# A nanobody against a DUF473 protein, one side chain at a time

We begin with a nanobody that rests all three of its binding loops, the CDRs, against the strands and neighboring residues of a DUF473 domain-containing protein from the TACK group.

Here is the nanobody: QVQLQESGGGLVQAGGSLRLSCAASGTISRLFSMGWYRQAPGKEREFVATIIIFLPPKYADSVKGRFTISRDNAKNTVYLQMNSLKPEDTAVYYCAVTLFSGADLKYWGQGTQVTVSS

And here is its target: MRMEEYKIAVVISSGRAVISLLRYLSPLTSERIAMSLPLEGIVVNAGNAIYISLDIEGTLEGVTNQLKAGEVGMNVERKMMIIALRNIKLDFRATRLGIVREGLEVISAAKTGEKARIERI

Predicted starting complex, target first:
């Protein structure tokens, strides 16, 4: 059985992180993200998570209100990608997108207001 | 083209309370930050409070514990609850916002007067 995924990079001033978007979690949203790249977003570093704006219409699917460290989700209403730095519980429902493969430490150092470039690999 | 409409200013006795509102409208997609600044006569504009989405509010030291900022993202509106007002809080209060849409521009309201009498 073959799992479909899209690999993407999140590039900030200090380096990059590699994320796998896992199609089985969010088939509509992960595909729309991958097909819309490259994009540029604005970082919000909340300490327990990194949020990055995405100007993409997502779909609420693969729904969760929590993410484990290294997991990636999306706030569809706010159009924000969420990279969990710790196990977190969300005050909203999110679409699960995938997982950080590399560079979690790098992305954890991103500064609020910093631009992030999001690219397909 | 962002329009900001402030309201809620006025004259109040020392120790009293006021609630300021600022509604953002026009060509807006999503608000990144919303906040309040103030300017007393003969002084420079100074920071009061700000709220960035998903972050806790930040306050100037002079207002911590007395002022509370909040936002209603559905209405694109920010509020400033001002309690235990002092004569030194007398100023024109300005709303300021920034957008996610790649704009580096800070948008300013026209200001609302707050006067605290002793």
């Amino acid at each position: 059985m073959r799992m479909e995924e899209y690999k993407i990079a999140v590039v900030i001033s200090s380096g990059r992180a590699v994320i796998s978007l896992l199609r089985y979690l969010s088939p509509l949203t992960s595909e729309r993200i991958a097909m819309s790249l490259p994009l540029e977003g604005i970082v919000v570093n909340a300490g327990n998570a990194i949020y990055i704006s995405l100007d993409i219409e997502g779909t609420l699917e693969g729904v969760t209100n929590q993410l484990k460290a290294g997991e990636v989700g999306m706030n569809v209403e706010r159009k924000m990608m969420i990279i969990a730095l710790r196990n977190i519980k969300l005050d909203f429902r999110a679409t699960r997108l995938g997982i950080v493969r590399e560079g979690l430490e790098v992305i954890s150092a991103a500064k609020t207001g910093e631009k992030a470039r999001i690219e397909r690999i | 083209q962002v329009q900001l409409q402030e309201s809620g200013g006025g004259l109040v006795q020392a120790g009293g309370s006021l609630r300021l509102s600022c509604a953002a409208s026009g060509t807006i997609s999503r608000l990144f930050s919303m906040g309040w600044y103030r300017q007393a006569p003969g002084k420079e504009r100074e920071f009061v409070a700000t709220i960035i989405i998903f972050l806790p509010p930040k306050y100037a030291d002079s207002v911590k514990g007395r002022f509370t900022i909040s936002r209603d993202n559905a209405k694109n509106t920010v509020y400033l609850q001002m309690n235990s007002l002092k004569p030194e809080d007398t100023a024109v209060y300005y709303c300021a916002v920034t957008l996610f849409s790649g704009a580096d521009l800070k948008y300013w309201g026209q200001g609302t007067q707050v006067t605290v009498s002793s």

Numbering is sequential along each chain, with no antibody scheme. Every structure and every verdict on binding is predicted from a modeled interface, and nothing is measured.

In CDR1, R30 hydrogen-bonds to the backbone of target R78 and leans on target K79, while F32 covers target I42 and V44. In CDR2, I53 meets target R78, F54 sits among target Y51, R78, M80 and F92, and L55 touches target V44 and A46. From CDR3, F100 lies against target I42, S53 and M80.

Each round is compared with the best design so far, which we call the parent sequence.

## Round 1: F100→Q

F100→Q ranks far worse. The phenylalanine lies against target I42, S53 and M80, and with glutamine the nanobody has no reliable placement. A polar amide is probably a poor match for this largely hydrophobic patch, so we keep F100.

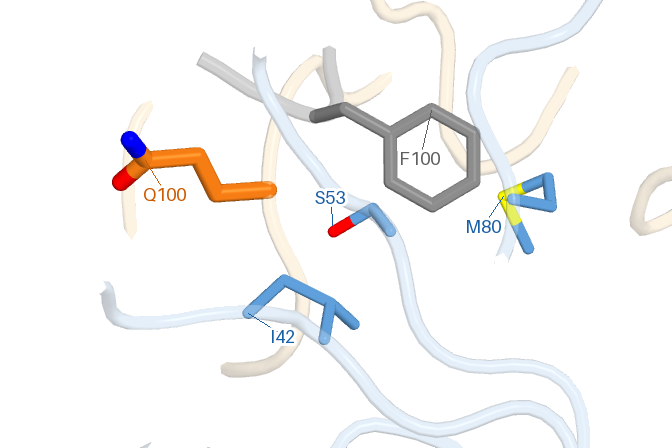
F100→Q is overlaid on the parent's pose beside target I42, S53 and M80, with the old side chain gray, the new orange and the target blue. Here and below, any dashes link polar atoms that lie close in one sampled model; the text follows the consensus of the predictions, so the two can differ.

## Round 2: I53→P

With I53→P, predicted binding is much weaker, and the parent sequence stands. Isoleucine touches target R78, while the proline variant cannot be placed with confidence. Proline restricts the backbone, which may matter in this sequence, but the contacts do not establish a cause.

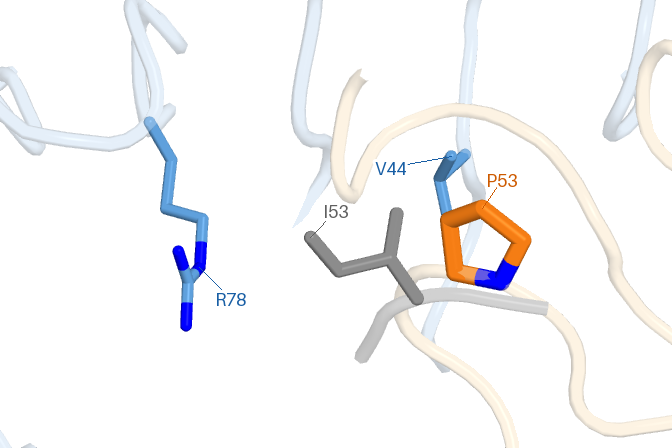
I53→P is overlaid on the parent's pose near target V44 and R78.

## Round 3: L31→I + T98→K

L31→I + T98→K ranks better, and both substitutions enter the parent sequence. Neither position holds a steady contact with the target, before or after. The contacts therefore leave the gain unexplained, and we cannot credit either change alone.

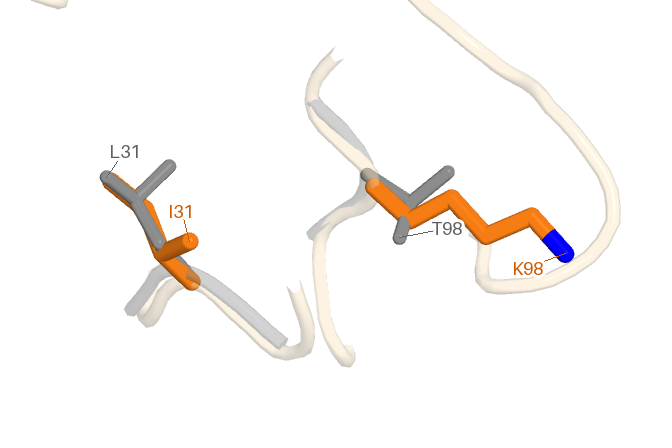
L31→I + T98→K appears with no target residue close enough to draw.

## Round 4: R30→I + I53→Q

R30→I + I53→Q weakens predicted binding and is set aside. In the parent, R30 hydrogen-bonds to the backbone of target R78 and K79; isoleucine only rests against target R78. Q53 merely grazes target V44, R78 and M80, where I53 packed against that arginine. Either loss could matter, and a new contact between F100 and target V44 does not compensate.

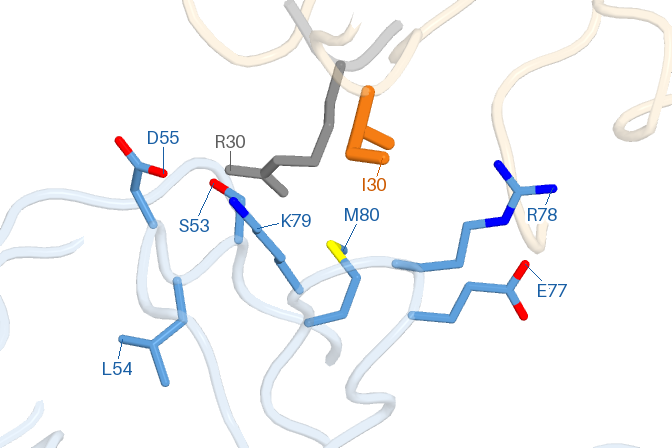
R30→I is shown with nearby target residues, including L54, R78 and K79.

## Round 5: F32→V + F100→Y

The pair F32→V + F100→Y ranks far worse, so both phenylalanines stay. No dependable pose emerges. Valine offers less surface than the ring covering target I42, V44 and G113, and tyrosine adds a hydroxyl to the ring beside target I42 and M80. Either could be responsible.

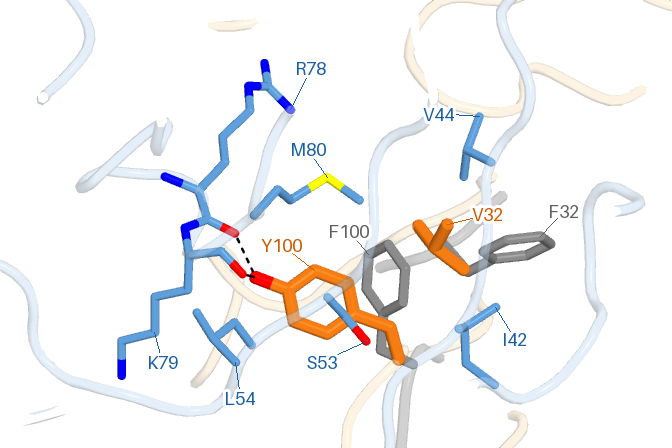
F32→V + F100→Y is shown near target I42, V44, S53 and M80.

## Round 6: L55→W

Predicted binding falls sharply with L55→W, and we keep leucine. It fits against target V44, A46 and T112, whereas the tryptophan variant finds no convincing placement. Both residues are hydrophobic, so bulk or shape is the likelier problem.

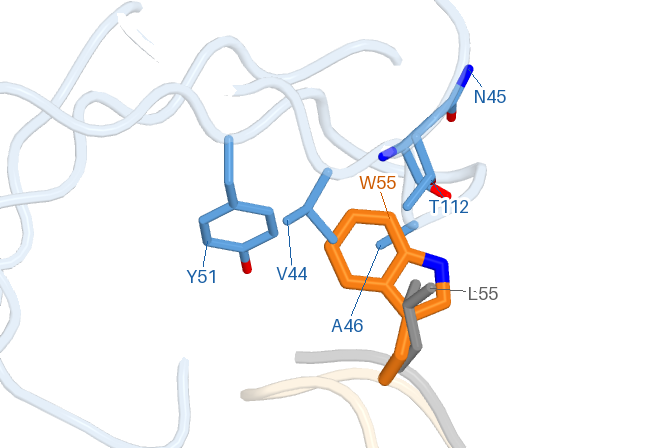
L55→W is overlaid on the parent's pose near target V44, A46 and T112.

## Round 7: L55→S + F100→L

L55→S + F100→L ranks far below the parent sequence and is dropped. The pose becomes uncertain. Serine removes most of the nonpolar surface facing target V44, A46 and T112, while leucine replaces the flat ring on target I42, S53 and M80. We cannot separate their effects.

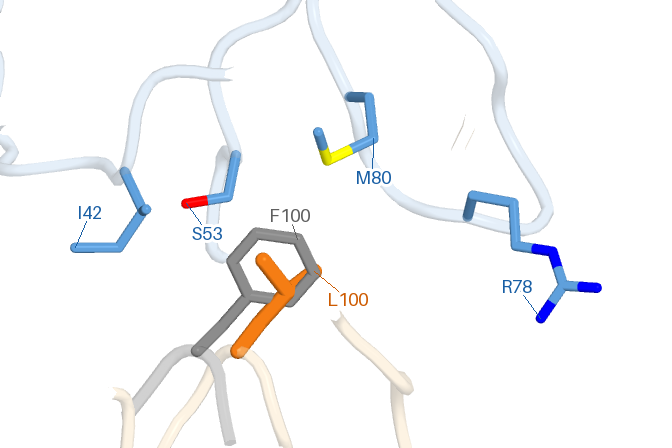
F100→L is shown beside target I42, S53, R78 and M80.

## Round 8: A103→V

A103→V strengthens predicted binding and joins the parent sequence. Alanine at this CDR3 position makes no lasting contact, but valine reaches target I42. Its two extra methyl groups plausibly extend the hydrophobic cluster that the nanobody's F32 and F100 already form around that residue.

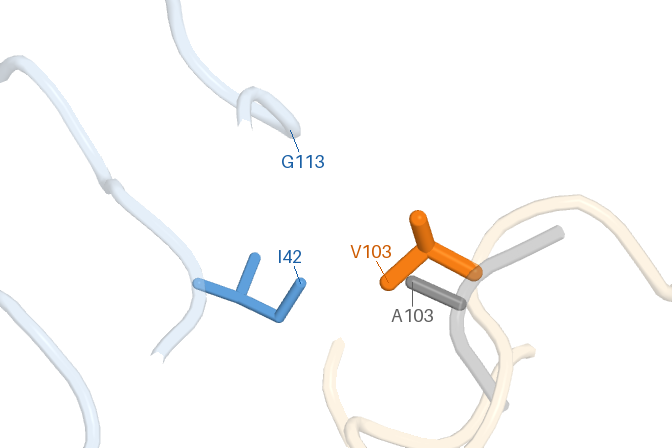
A103→V is shown beside target I42 and G113.

## Round 9: R30→F

With R30→F, the design ranks far worse, and arginine stays. The ring lies against target E77, R78 and K79, but cannot reproduce arginine's hydrogen bonds to the backbone of the latter two. This substitution stands alone, so it suggests that packing here is no replacement for those bonds.

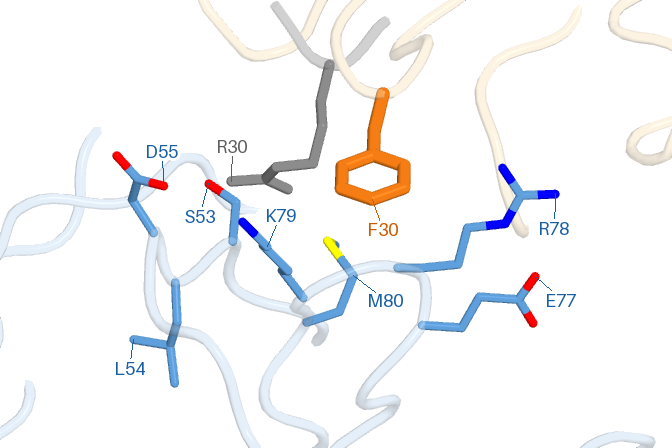
R30→F is shown with target residues including E77, R78 and K79.

## Round 10: G102→N + V103→P

G102→N + V103→P leaves predicted binding about the same, and the parent sequence is retained. Proline touches target I42 as valine does, and position 102 has no steady contact either way. It seems that more than one compact nonpolar residue can serve at 103.

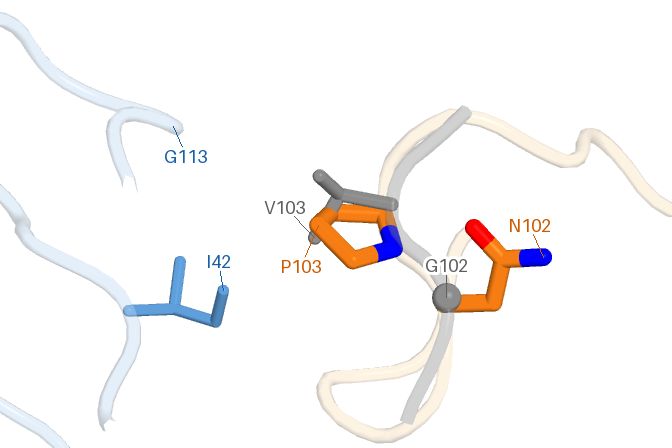
G102→N + V103→P is shown near target I42 and G113.

## Round 11: F32→I + F100→K

For F32→I + F100→K, predicted binding is far weaker, and neither change is kept. There is no trustworthy pose to inspect. We lose one ring from target I42, V44, T112 and G113, and another from target I42, S53 and M80. Burying lysine's charge could be costly, though this pair does not isolate it.

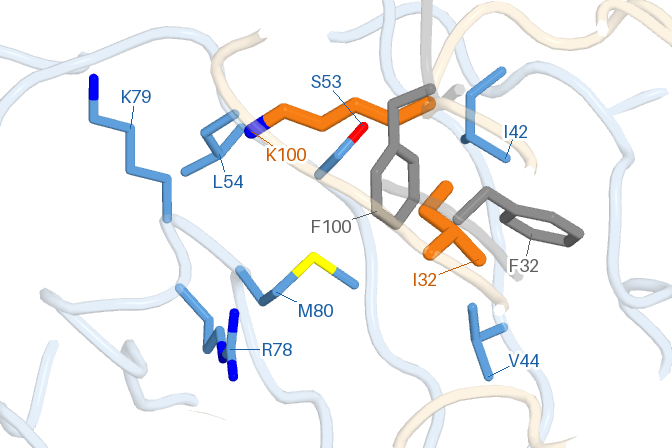
F32→I + F100→K is shown near target I42, V44, S53 and M80.

## Round 12: F54→W + F100→I

F54→W + F100→I ranks much worse and is discarded, with its placement unresolved. Tryptophan may crowd the space that F54 fills among target Y51, R78 and M80. Equally, branched isoleucine may fail to cover the surface under F100.

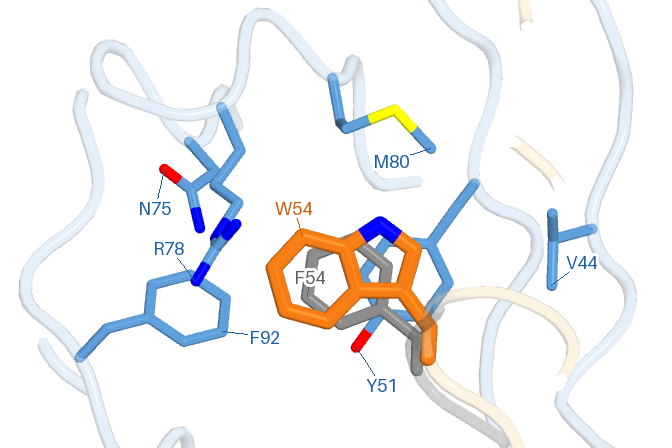
F54→W is shown among target residues including Y51, R78, M80 and F92.

## Round 13: F54→D

F54→D greatly weakens predicted binding, so F54 remains. Its contacts with target Y51, R78 and M80 give way to an uncertain pose. You might expect aspartate to pair with the target's arginine, but the site appears to prefer a broad nonpolar face to a small charged group.

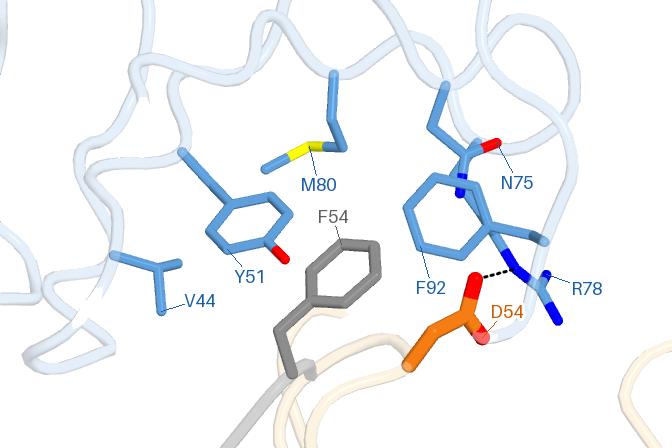
F54→D is shown near target Y51, R78, M80 and F92.

## Round 14: I53→P + K106→T

I53→P + K106→T ranks better, and we carry both forward. In this parent, I53 only brushes target V44 and R78, whereas proline settles against that arginine. Position 106 has no steady contact before or after, and the nanobody's I52 loses touch with target T112.

Remember that proline alone ranked far worse in round 2. It now comes with I31, K98, V103 and T106, so its effect seems to depend on context, though we cannot say which difference matters.

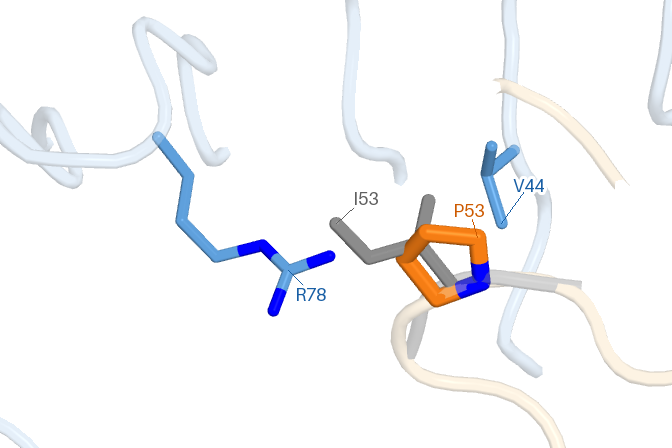
I53→P is shown beside target V44 and R78.

## Round 15: I28→T + G102→N

The ranking is essentially level after I28→T + G102→N, and we adopt neither substitution. These positions, in CDR1 and CDR3, have no regular partner on the target in either version. R30 stops packing against target K79, with little apparent net cost.

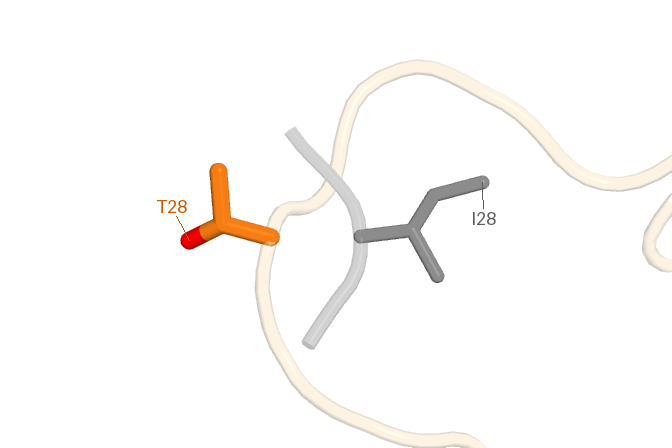
I28→T appears with no target residue within drawing range.

## Round 16: I28→T + L99→R

I28→T + L99→R makes predicted binding much weaker, leaving the parent sequence in place. Neither original residue steadily touches the target, yet the variant has no reliable pose. Since T28 was tolerated in the previous round, suspicion falls on R99.

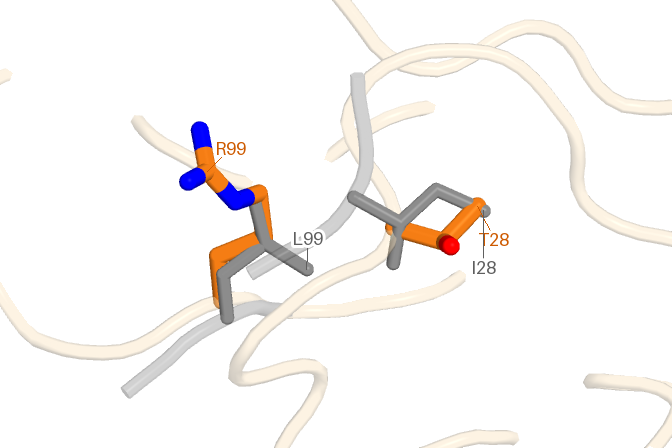
I28→T + L99→R is overlaid on the parent's pose, with no target residue near enough to draw.

## Round 17: L99→R

L99→R on its own ranks far worse and is rejected. Neither side chain makes a steady target contact, but R30 loses its hydrogen bond to the backbone of target R78, and F32 loses target T112 and G113. We can infer that this CDR3 leucine may help hold CDR1 in position.

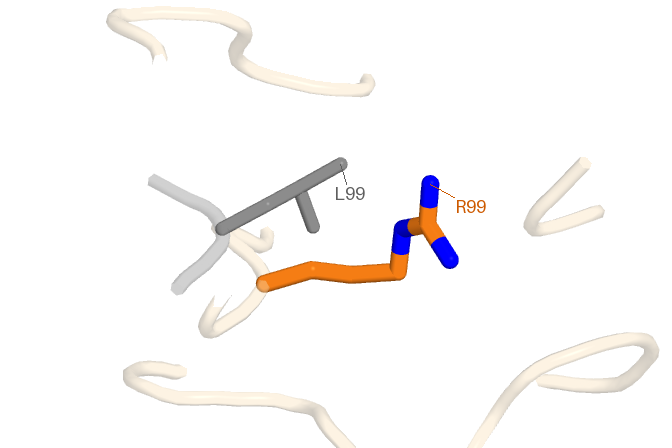
L99→R appears with no target residue close enough to draw.

## Round 18: L99→R + L105→K

Predicted binding is far weaker with L99→R + L105→K, and both leucines stay. Again the losses appear elsewhere, since neither position engages the target. R30 gives up its bonds to the backbone of target L54 and R78, along with its packing on target K79. That fits a supporting role for L99, while the effect of K105 remains unknown.

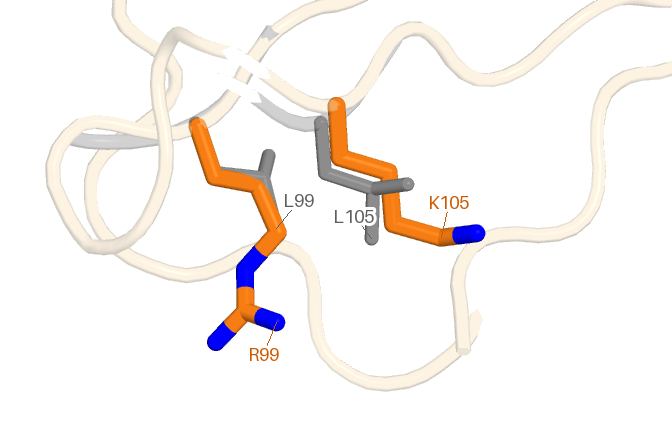
L99→R + L105→K appears with no target residue within drawing range.

## Round 19: R30→H + P53→D

R30→H + P53→D ranks far worse and is not kept. Aspartate trades proline's packing for a salt bridge with target R78. Histidine touches target R78 and K79, but lacks arginine's hydrogen bonds to the backbone of target L54, R78 and K79. Either change may contribute, and a new salt bridge evidently does not guarantee a better ranking.

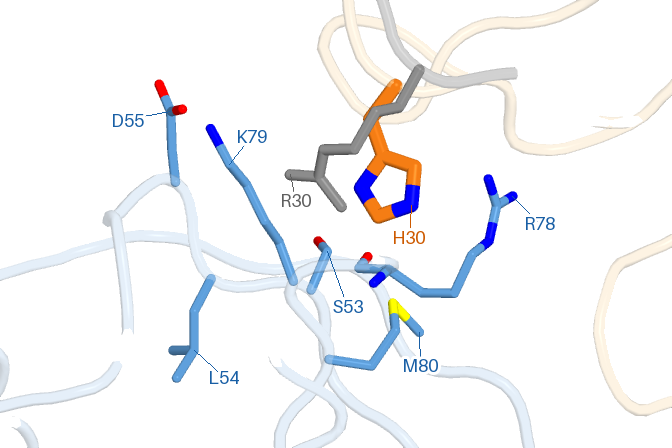
R30→H is shown with target residues including L54, R78 and K79.

## What this target wants from a binder

The best design is the one from round 14. It carries L31→I + I53→P + T98→K + A103→V + K106→T, ranks far better than the start, and has a confidently predicted interface.

Here is its sequence: QVQLQESGGGLVQAGGSLRLSCAASGTISRIFSMGWYRQAPGKEREFVATIIPFLPPKYADSVKGRFTISRDNAKNTVYLQMNSLKPEDTAVYYCAVKLFSGVDLTYWGQGTQVTVSS

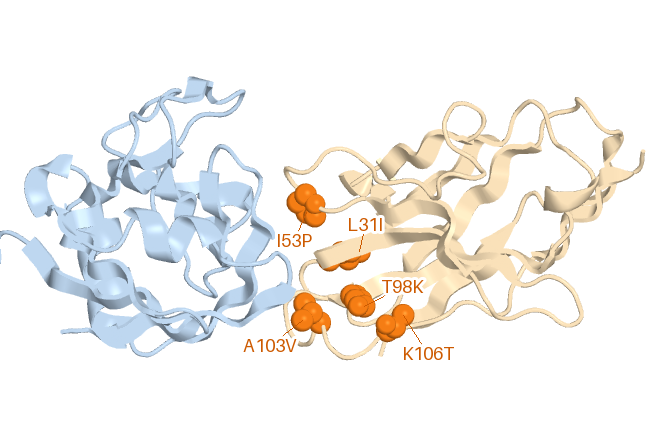
The final complex shows the target in pale blue and the nanobody in pale orange, with side chains that differ from the start as orange spheres.

The predictions favor closely fitted hydrophobic cover over the target's strands. The nanobody's F32 and F100 share target I42 and V44, F54 sits among target Y51, R78, M80 and F92, and I52 and L55 add aliphatic contact at target V44. Single substitutions support keeping F54, L55 and F100, while the evidence for F32 comes only from pairs. A compact nonpolar residue at 103, such as valine, adds contact with target I42.

Beside this patch, the predictions favor arginine at 30, donating hydrogen bonds to the backbone of target L54, R78 and K79. Proline suits position 53 in the final sequence, though not in the starting one. The nanobody's framework R71 lies close to the like charge of target R78, a possible repulsion that remains untested.

They disfavor polar or charged replacements for the central rings, tryptophan at 55, and trading the bonds of R30 for packing alone. They also disfavor arginine in place of L99, which reminds us that a residue can matter to predicted binding without steadily touching the target.